Nanobody substitutions against a TfoX N-terminal domain

A glutamate on the target's first helix is the most distinctive residue of this site, met by three side chains of the starting nanobody and by its backbone as well. The target is a TfoX N-terminal domain-containing protein from the Bacteroidota/Chlorobiota group. All structures and verdicts on binding here are computed, not measured.

Target sequence: MNALNKYNEAGESIEGAVSSNFFGKPCFKYNGKAFLSFFQEQMVFKLTNPEIHKEAMSLTGTKLFDPSGKNRPMKQWVQIPSEYSEKLIYFAEKAKEL

Starting nanobody: QVQLQESGGGLVQAGGSLRLSCAASGRTDSIKVMGWFRQAPGKEREFVAAIYWILGSTYDADSVKGRFAISRDNAKNTVYLQMNSLKPEDTAVYYCAANESSRRPLDIEQYKYWGQGTQVTVSS

Numbering runs sequentially along each chain rather than following an antibody scheme. The glutamate is the target's Glu9. In the binder's CDR2, Tyr52 rests against Glu9, Ser13 and Ile89, while Ile54 lies along Asn5, Lys6 and Glu9. The binder's Leu55 reaches between two target helices, touching Lys6, Glu9 and Ala10 on one and Ser85, Leu88 and Ile89 on the other. Both Ile54 and Leu55 hydrogen-bond to Glu9 through their backbones, and neighbouring Ser57 bonds to the target backbone at Glu86.

In CDR3, Ser102 touches the target's Glu12 and Ser13. Arg103 also touches Ser13 and bonds to the target backbone at Glu12 and Ala17, and Arg104 forms a salt bridge with the target's Glu15. Each variant is made from, and compared with, the best design so far, called the template. All substitutions are in the binder.

S57T, in CDR2, is predicted to be advantageous. Threonine keeps the hydrogen bond that serine makes to the target's Glu86 backbone, and the binder's framework residue Asn74 gains contact with the target's Met1. The added methyl group may steady the hydroxyl or fill a little space beside the helix. This variant becomes the template.

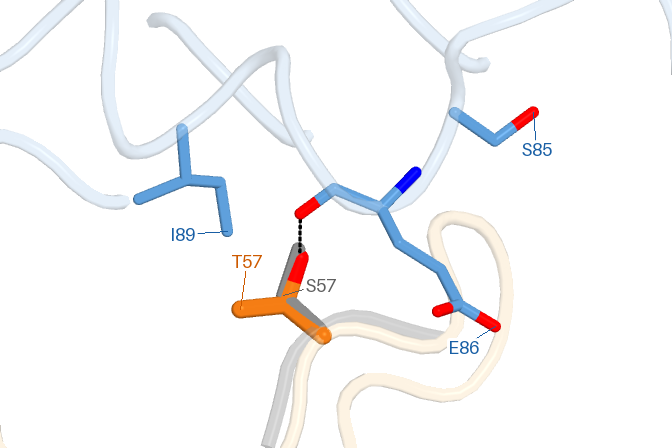
S57T beside the target's Ser85, Glu86 and Ile89, with the old side chain in gray, the new one in orange and target residues in blue. Only one of the repeated predictions is pictured each time, with dashes for its possible hydrogen bonds; the discussion ignores those that don't recur across predictions.

I54Q is predicted to be severely damaging. Glutamine retains the backbone bond to the target's Glu9 and the contacts with Asn5, Lys6 and Glu9, but neither it nor the binder's Asn74 now reaches Met1. A new salt bridge from the binder's Lys32 to Glu12 and a bond from Ser102 to the Glu9 backbone do not compensate. A flexible polar side chain probably covers this end of the helix less well than a branched hydrocarbon. The template keeps Ile54.

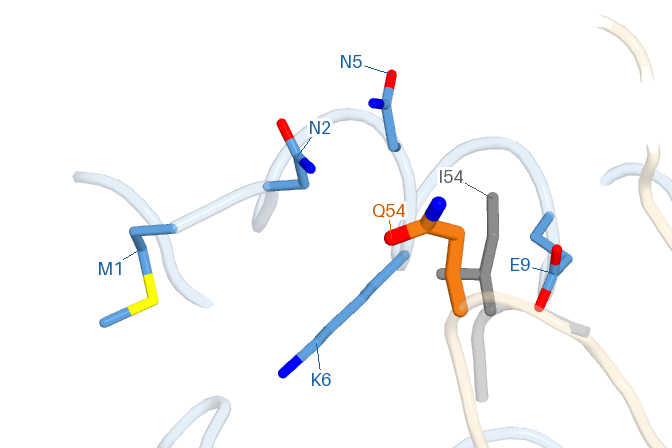
I54Q with the target's Met1, Asn5, Lys6 and Glu9.

For L55D+R103L, the prediction is heavy damage. The variant has no reliable docked position, so only the old contacts can guide an explanation. Aspartate puts a negative charge where leucine sits among the target's Ala10, Leu88 and Ile89, close to Glu9. Leucine at binder position 103 removes a positive charge near the acidic Glu12 and Glu15. Either could be costly, and neither is kept.

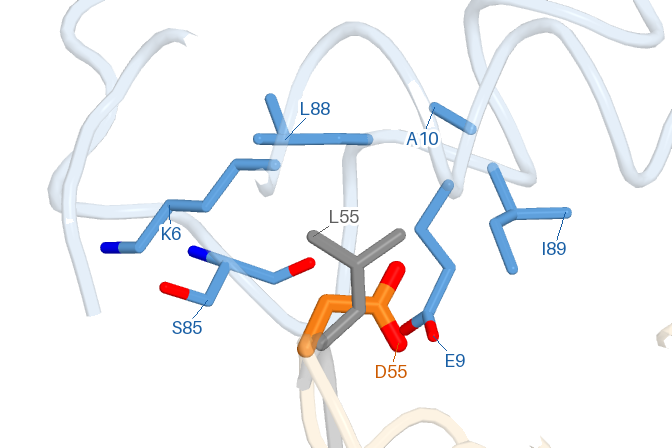
L55D, with the variant laid onto the earlier design's pose, among the target's Lys6, Glu9, Ala10, Ser85, Leu88 and Ile89.

T57D alone is also predicted to be very damaging. The model can no longer place the binder with confidence. Threonine's hydroxyl can donate a hydrogen bond to the target backbone at Glu86, whereas a charged aspartate can only accept one and brings its charge close to that glutamate. This mismatch is a likely cause, and Thr57 stays.

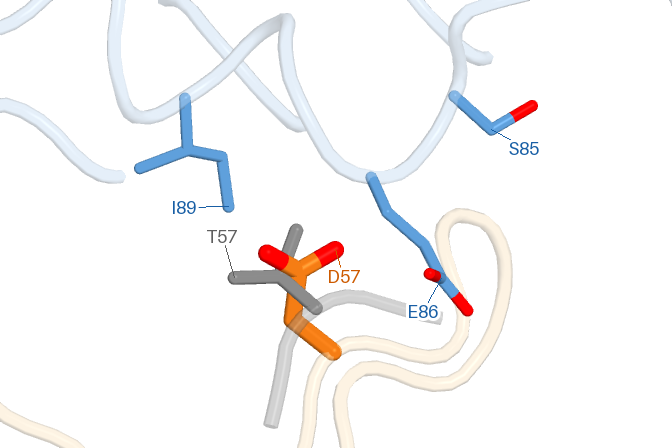
T57D next to the target's Ser85, Glu86 and Ile89.

The pair T57S+D107S is predicted to be damaging. Serine still bonds to the target's Glu86 backbone, but the binder's Ile54 loses touch with Asn5. Position 107, in CDR3, has no lasting target contact as either residue. The result agrees with the earlier preference for threonine over serine, although a contribution from D107S cannot be excluded. The template is unchanged.

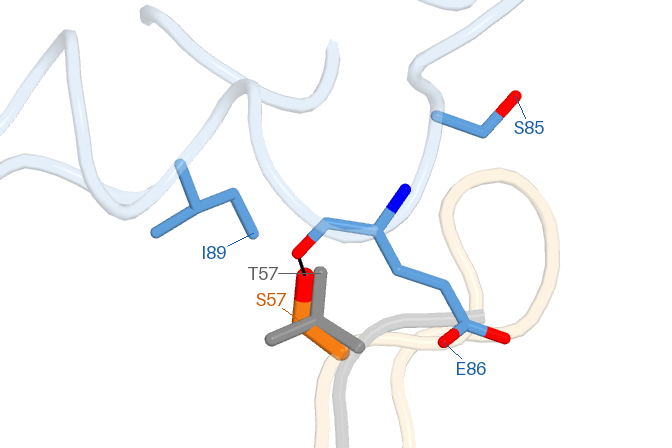
T57S alongside the target's Ser85, Glu86 and Ile89.

With R104Y, the predicted effect is damaging. Tyrosine hydrogen-bonds to the target's Glu15 and leans against it, and the binder's Arg103 picks up contact with the same residue. The salt bridge, however, is gone. This loop glutamate seems better served by an opposite charge than by a neutral ring with a hydroxyl, so Arg104 is retained.

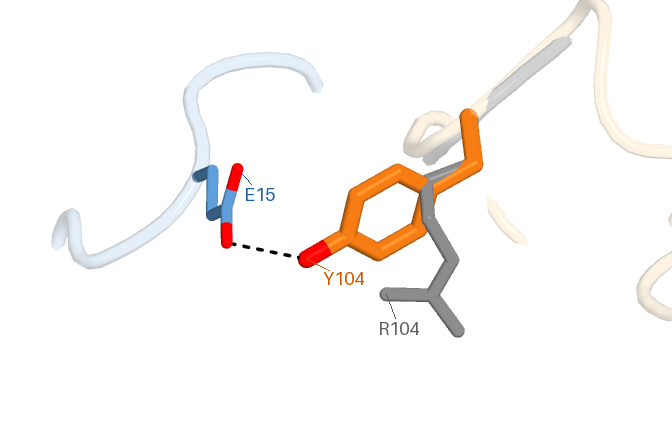
R104Y facing the target's Glu15.

Y52R+R103K is predicted to be strongly damaging. Arginine at binder position 52 keeps only Ile89 of tyrosine's target partners, giving up Glu9 and Ser13. The backbone bonds from Ile54 and Leu55 to Glu9 disappear, as does the contact of Leu55 with the target's Leu88. Lys103 preserves the bond to the Glu12 backbone and touches Glu15, and the binder's Ser102 gains a bond to Glu9. The losses cluster in CDR2, which suggests that the missing ring unsettles that loop, but this variant cannot separate the two substitutions. Both are dropped.

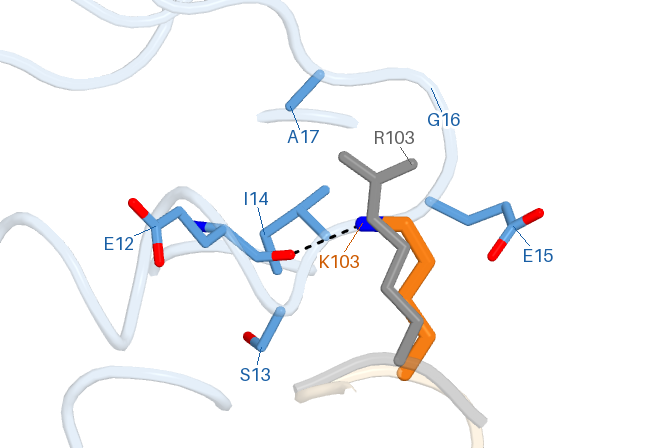
R103K beside the target stretch from Glu12 to Ala17.

L55M, though chemically conservative, is predicted to be highly damaging. No dependable pose emerges. Methionine is hydrophobic and close to leucine in size, but it is unbranched and more flexible. The space between the target's Ala10, Leu88 and Ile89 therefore appears to select for shape as well as nonpolar character. Leu55 remains.

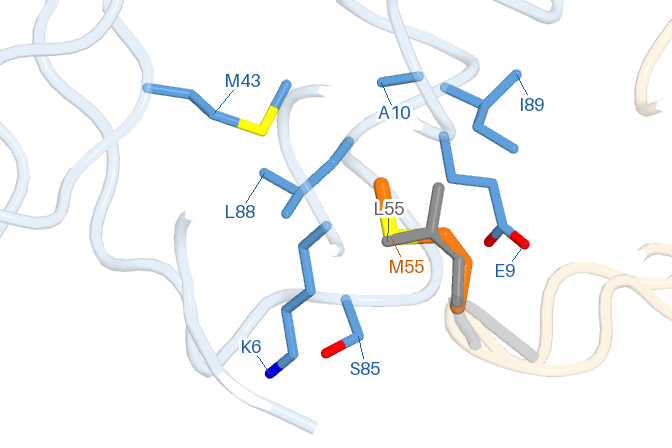
L55M among the target's Lys6, Glu9, Ala10, Met43, Ser85, Leu88 and Ile89.

In CDR3, S102P+R103W is predicted to be advantageous. Proline keeps serine's contacts with the target's Glu12 and Ser13. Tryptophan maintains the hydrogen bond to the Glu12 backbone and also lies against Ser13 and Glu15, while the binder's Lys32, in CDR1, gains a salt bridge to Glu12. Proline may stiffen the loop, and the broad indole may cover the end of the target helix better than arginine does. The credit cannot be divided, and both substitutions enter the template.

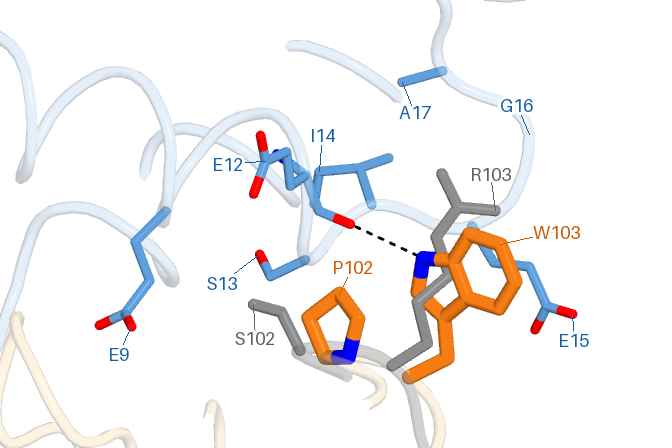
S102P+R103W with the target's Glu9, Glu12, Ser13, Ile14 and Glu15.

Q110K is predicted to be tolerated, with essentially no change. Neither glutamine nor lysine at this CDR3 position makes a persistent target contact. A positive charge added away from the interface seems to offer little, even against an acidic site, and the template keeps Gln110.

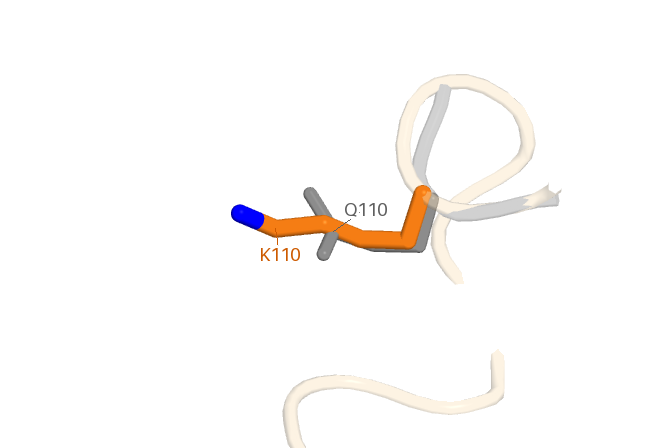
Q110K, with no target residue close enough to be drawn.

Together, I54F+Y59F+R104K are predicted to do severe damage. Phe54 keeps the backbone bond to the target's Glu9 but loses Met1, Phe59 lacks tyrosine's glancing contact with Ile89, and Lys104 does not sustain the salt bridge to Glu15. Elsewhere, the binder's Leu55 leaves Ser85, and Thr57 and Trp103 lose their bonds to the target backbone. Its Lys32, Trp53 and Pro102 gain contacts with Glu9, so the binder seems to shift toward that residue at the expense of both edges of the site. No single substitution can be blamed, and none is carried forward.

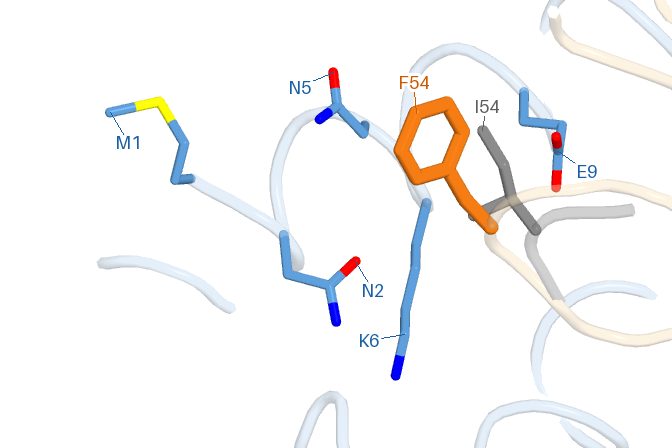
I54F with the target's Met1, Asn5, Lys6 and Glu9.

I54H+L55Y is predicted to be very damaging as well. The binder's placement becomes uncertain. Both aliphatic residues at the tip of CDR2 give way to rings with polar atoms. Tyrosine may be too large for leucine's place between the target helices, and histidine may cover Met1 and Lys6 poorly. The template keeps its original pair.

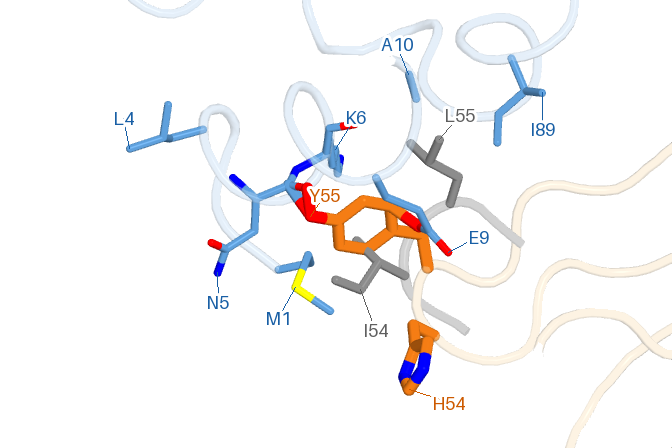
I54H+L55Y near the target's Met1, Asn5, Lys6, Glu9, Ala10 and Ile89.

The prediction for K32N+Y52V is again severe damage. No trustworthy complex is modelled. Asparagine cannot reproduce the salt bridge from the binder's Lys32 to the target's Glu12, and valine is probably too short to span Glu9, Ser13 and Ile89 as tyrosine does. Their separate costs are unknown, and the variant is set aside.

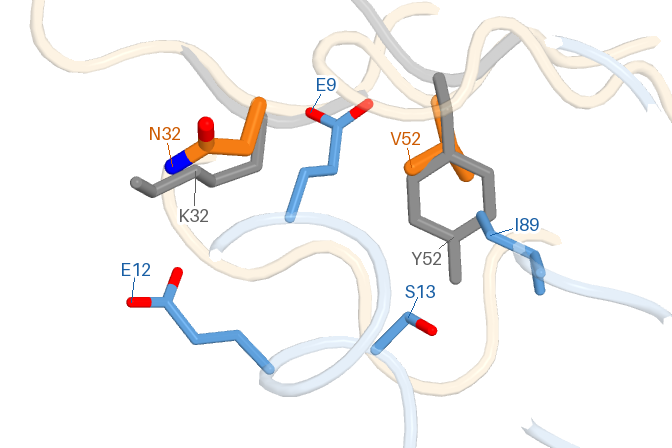
K32N+Y52V, with the variant laid onto the earlier design's pose, near the target's Glu9, Glu12, Ser13 and Ile89.

Y52R on its own is predicted to be strongly damaging. Arginine touches the target's Ser13 and Ile89 but loses Glu9, forming no salt bridge with it despite the opposite charge. The binder's Thr57 also loses its bond to the Glu86 backbone, and Pro102 leaves Ser13. This substitution is thus enough to cause a large predicted loss, and the flat ring appears to matter more here than charge pairing. Tyr52 stays.

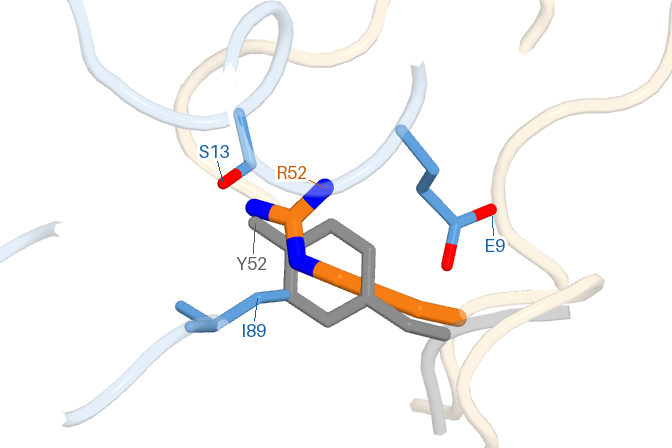
Y52R with the target's Glu9, Ser13 and Ile89.

Within CDR2, Y52K+I54L+T57N is predicted to be heavily damaging. The model finds no convincing way to dock it. Lysine removes the ring that rests on the target's Ile89, leucine moves the branch point of the side chain near Met1, and asparagine replaces the hydroxyl beside Glu86. Loss of the ring is a plausible cause given Y52R, but the other two are not tested alone. The template stands.

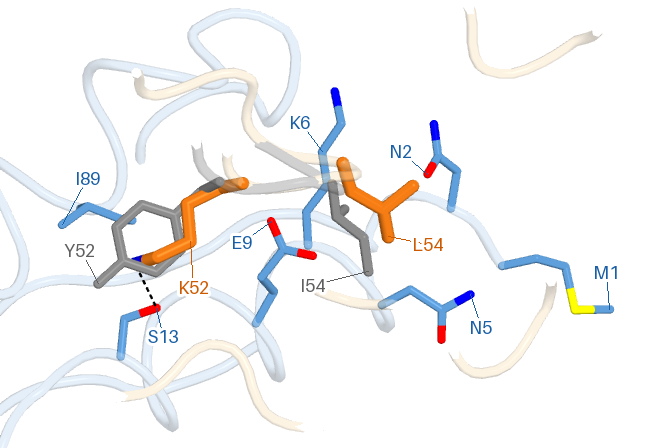
Y52K+I54L with the target's Met1, Asn5, Lys6, Glu9, Ser13 and Ile89.

Y52R+T57S+W103R is likewise predicted to be severely damaging. Its pose is too uncertain for contacts to be read. It combines a substitution that is costly alone with two reversions, removing threonine's methyl group and the indole over the target's Ser13 and Glu15. The outcome therefore says little about the binder's Trp103 itself, and nothing is adopted.

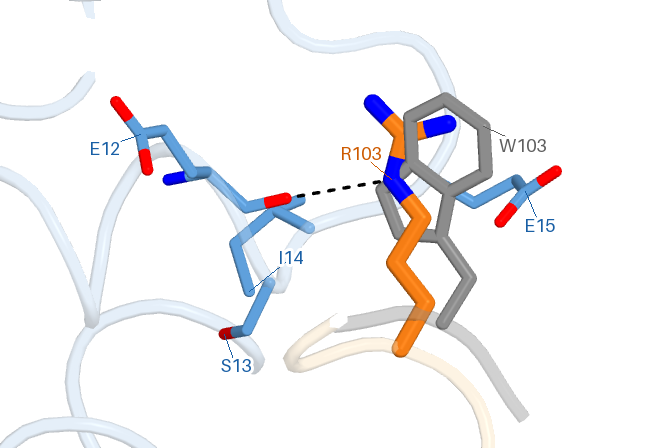
W103R beside the target's Glu12, Ser13, Ile14 and Glu15.

S30I+V33I+N99S is predicted to be advantageous. Positions 30 and 33 in CDR1 and 99 in CDR3 make no stable target contact before or after, and the only change at the interface is that the binder's Pro102 leaves Ser13. The contacts do not explain the gain. The substitutions may help support the binding loops from within the nanobody, and all three join the template.

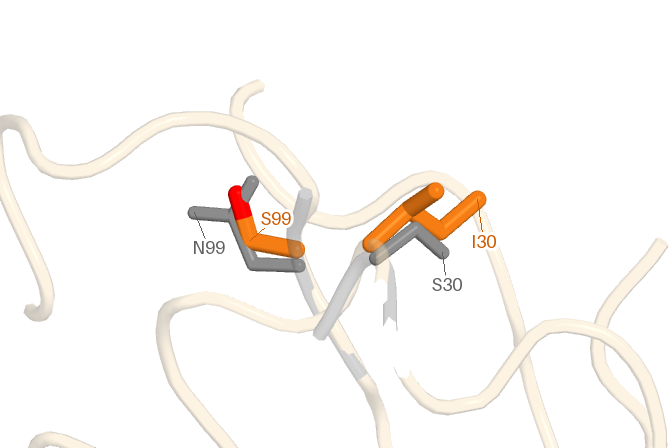
S30I+N99S, with no target residue near enough to be drawn.

Y52E+P102V is predicted to be highly damaging. No well-defined binding position is found. Glutamate removes the binder's ring and sets a negative charge near the target's Glu9, while valine gives up proline's backbone constraint beside Glu12. The first change fits the other losses at position 52, though the second may contribute. Neither is kept.

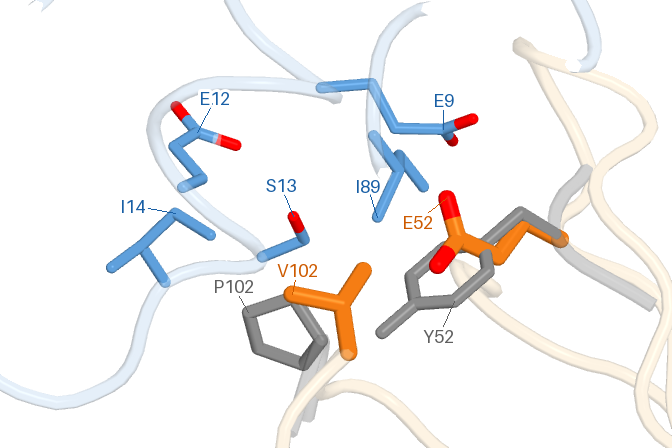
Y52E+P102V, with the variant laid onto the earlier design's pose, near the target's Glu9, Glu12, Ser13 and Ile89.

The best design overall carries S30I+V33I+S57T+N99S+S102P+R103W. Its interface is modelled with confidence, and it is predicted to bind far better than the starting nanobody.

Final nanobody: QVQLQESGGGLVQAGGSLRLSCAASGRTDIIKIMGWFRQAPGKEREFVAAIYWILGTTYDADSVKGRFAISRDNAKNTVYLQMNSLKPEDTAVYYCAASESPWRPLDIEQYKYWGQGTQVTVSS

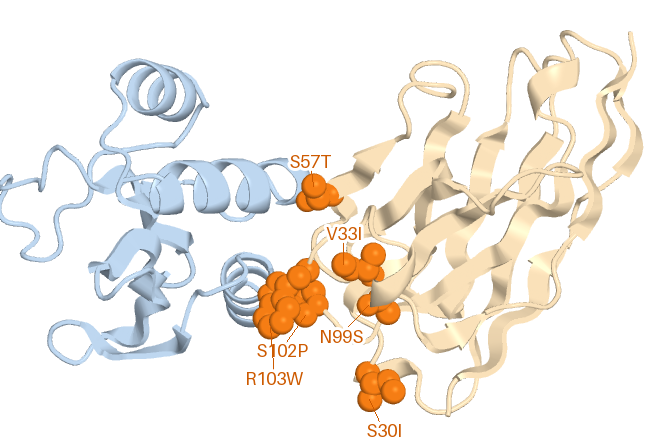
The whole final complex, with the target in pale blue, the binder in pale orange and the side chains that differ from the start as orange spheres.

The predictions favor a closely fitted, uncharged CDR2 against the target's two helices. That means the aromatic Tyr52 across Glu9, Ser13 and Ile89, the branched Ile54 reaching toward Met1, and Leu55 among Ala10, Leu88 and Ile89, with the backbone at binder positions 54 and 55 bonded to Glu9. At position 57 they favor threonine, which bonds to the target's Glu86 backbone and, in the final design, also touches Ile89.

Around the target's Glu12 and Glu15, the predictions favor Pro102 and Trp103 as a pair, with salt bridges from the binder's Lys32 to Glu12 and Arg104 to Glu15. They also favor Ile30, Ile33 and Ser99 as a group behind the interface. They argue against arginine at binder position 52, glutamine at 54, even methionine at 55, aspartate at 57 and tyrosine at 104. Although the site is acidic, positive charge is favored where it forms a salt bridge at the edge, and not as a replacement for the ring at the centre.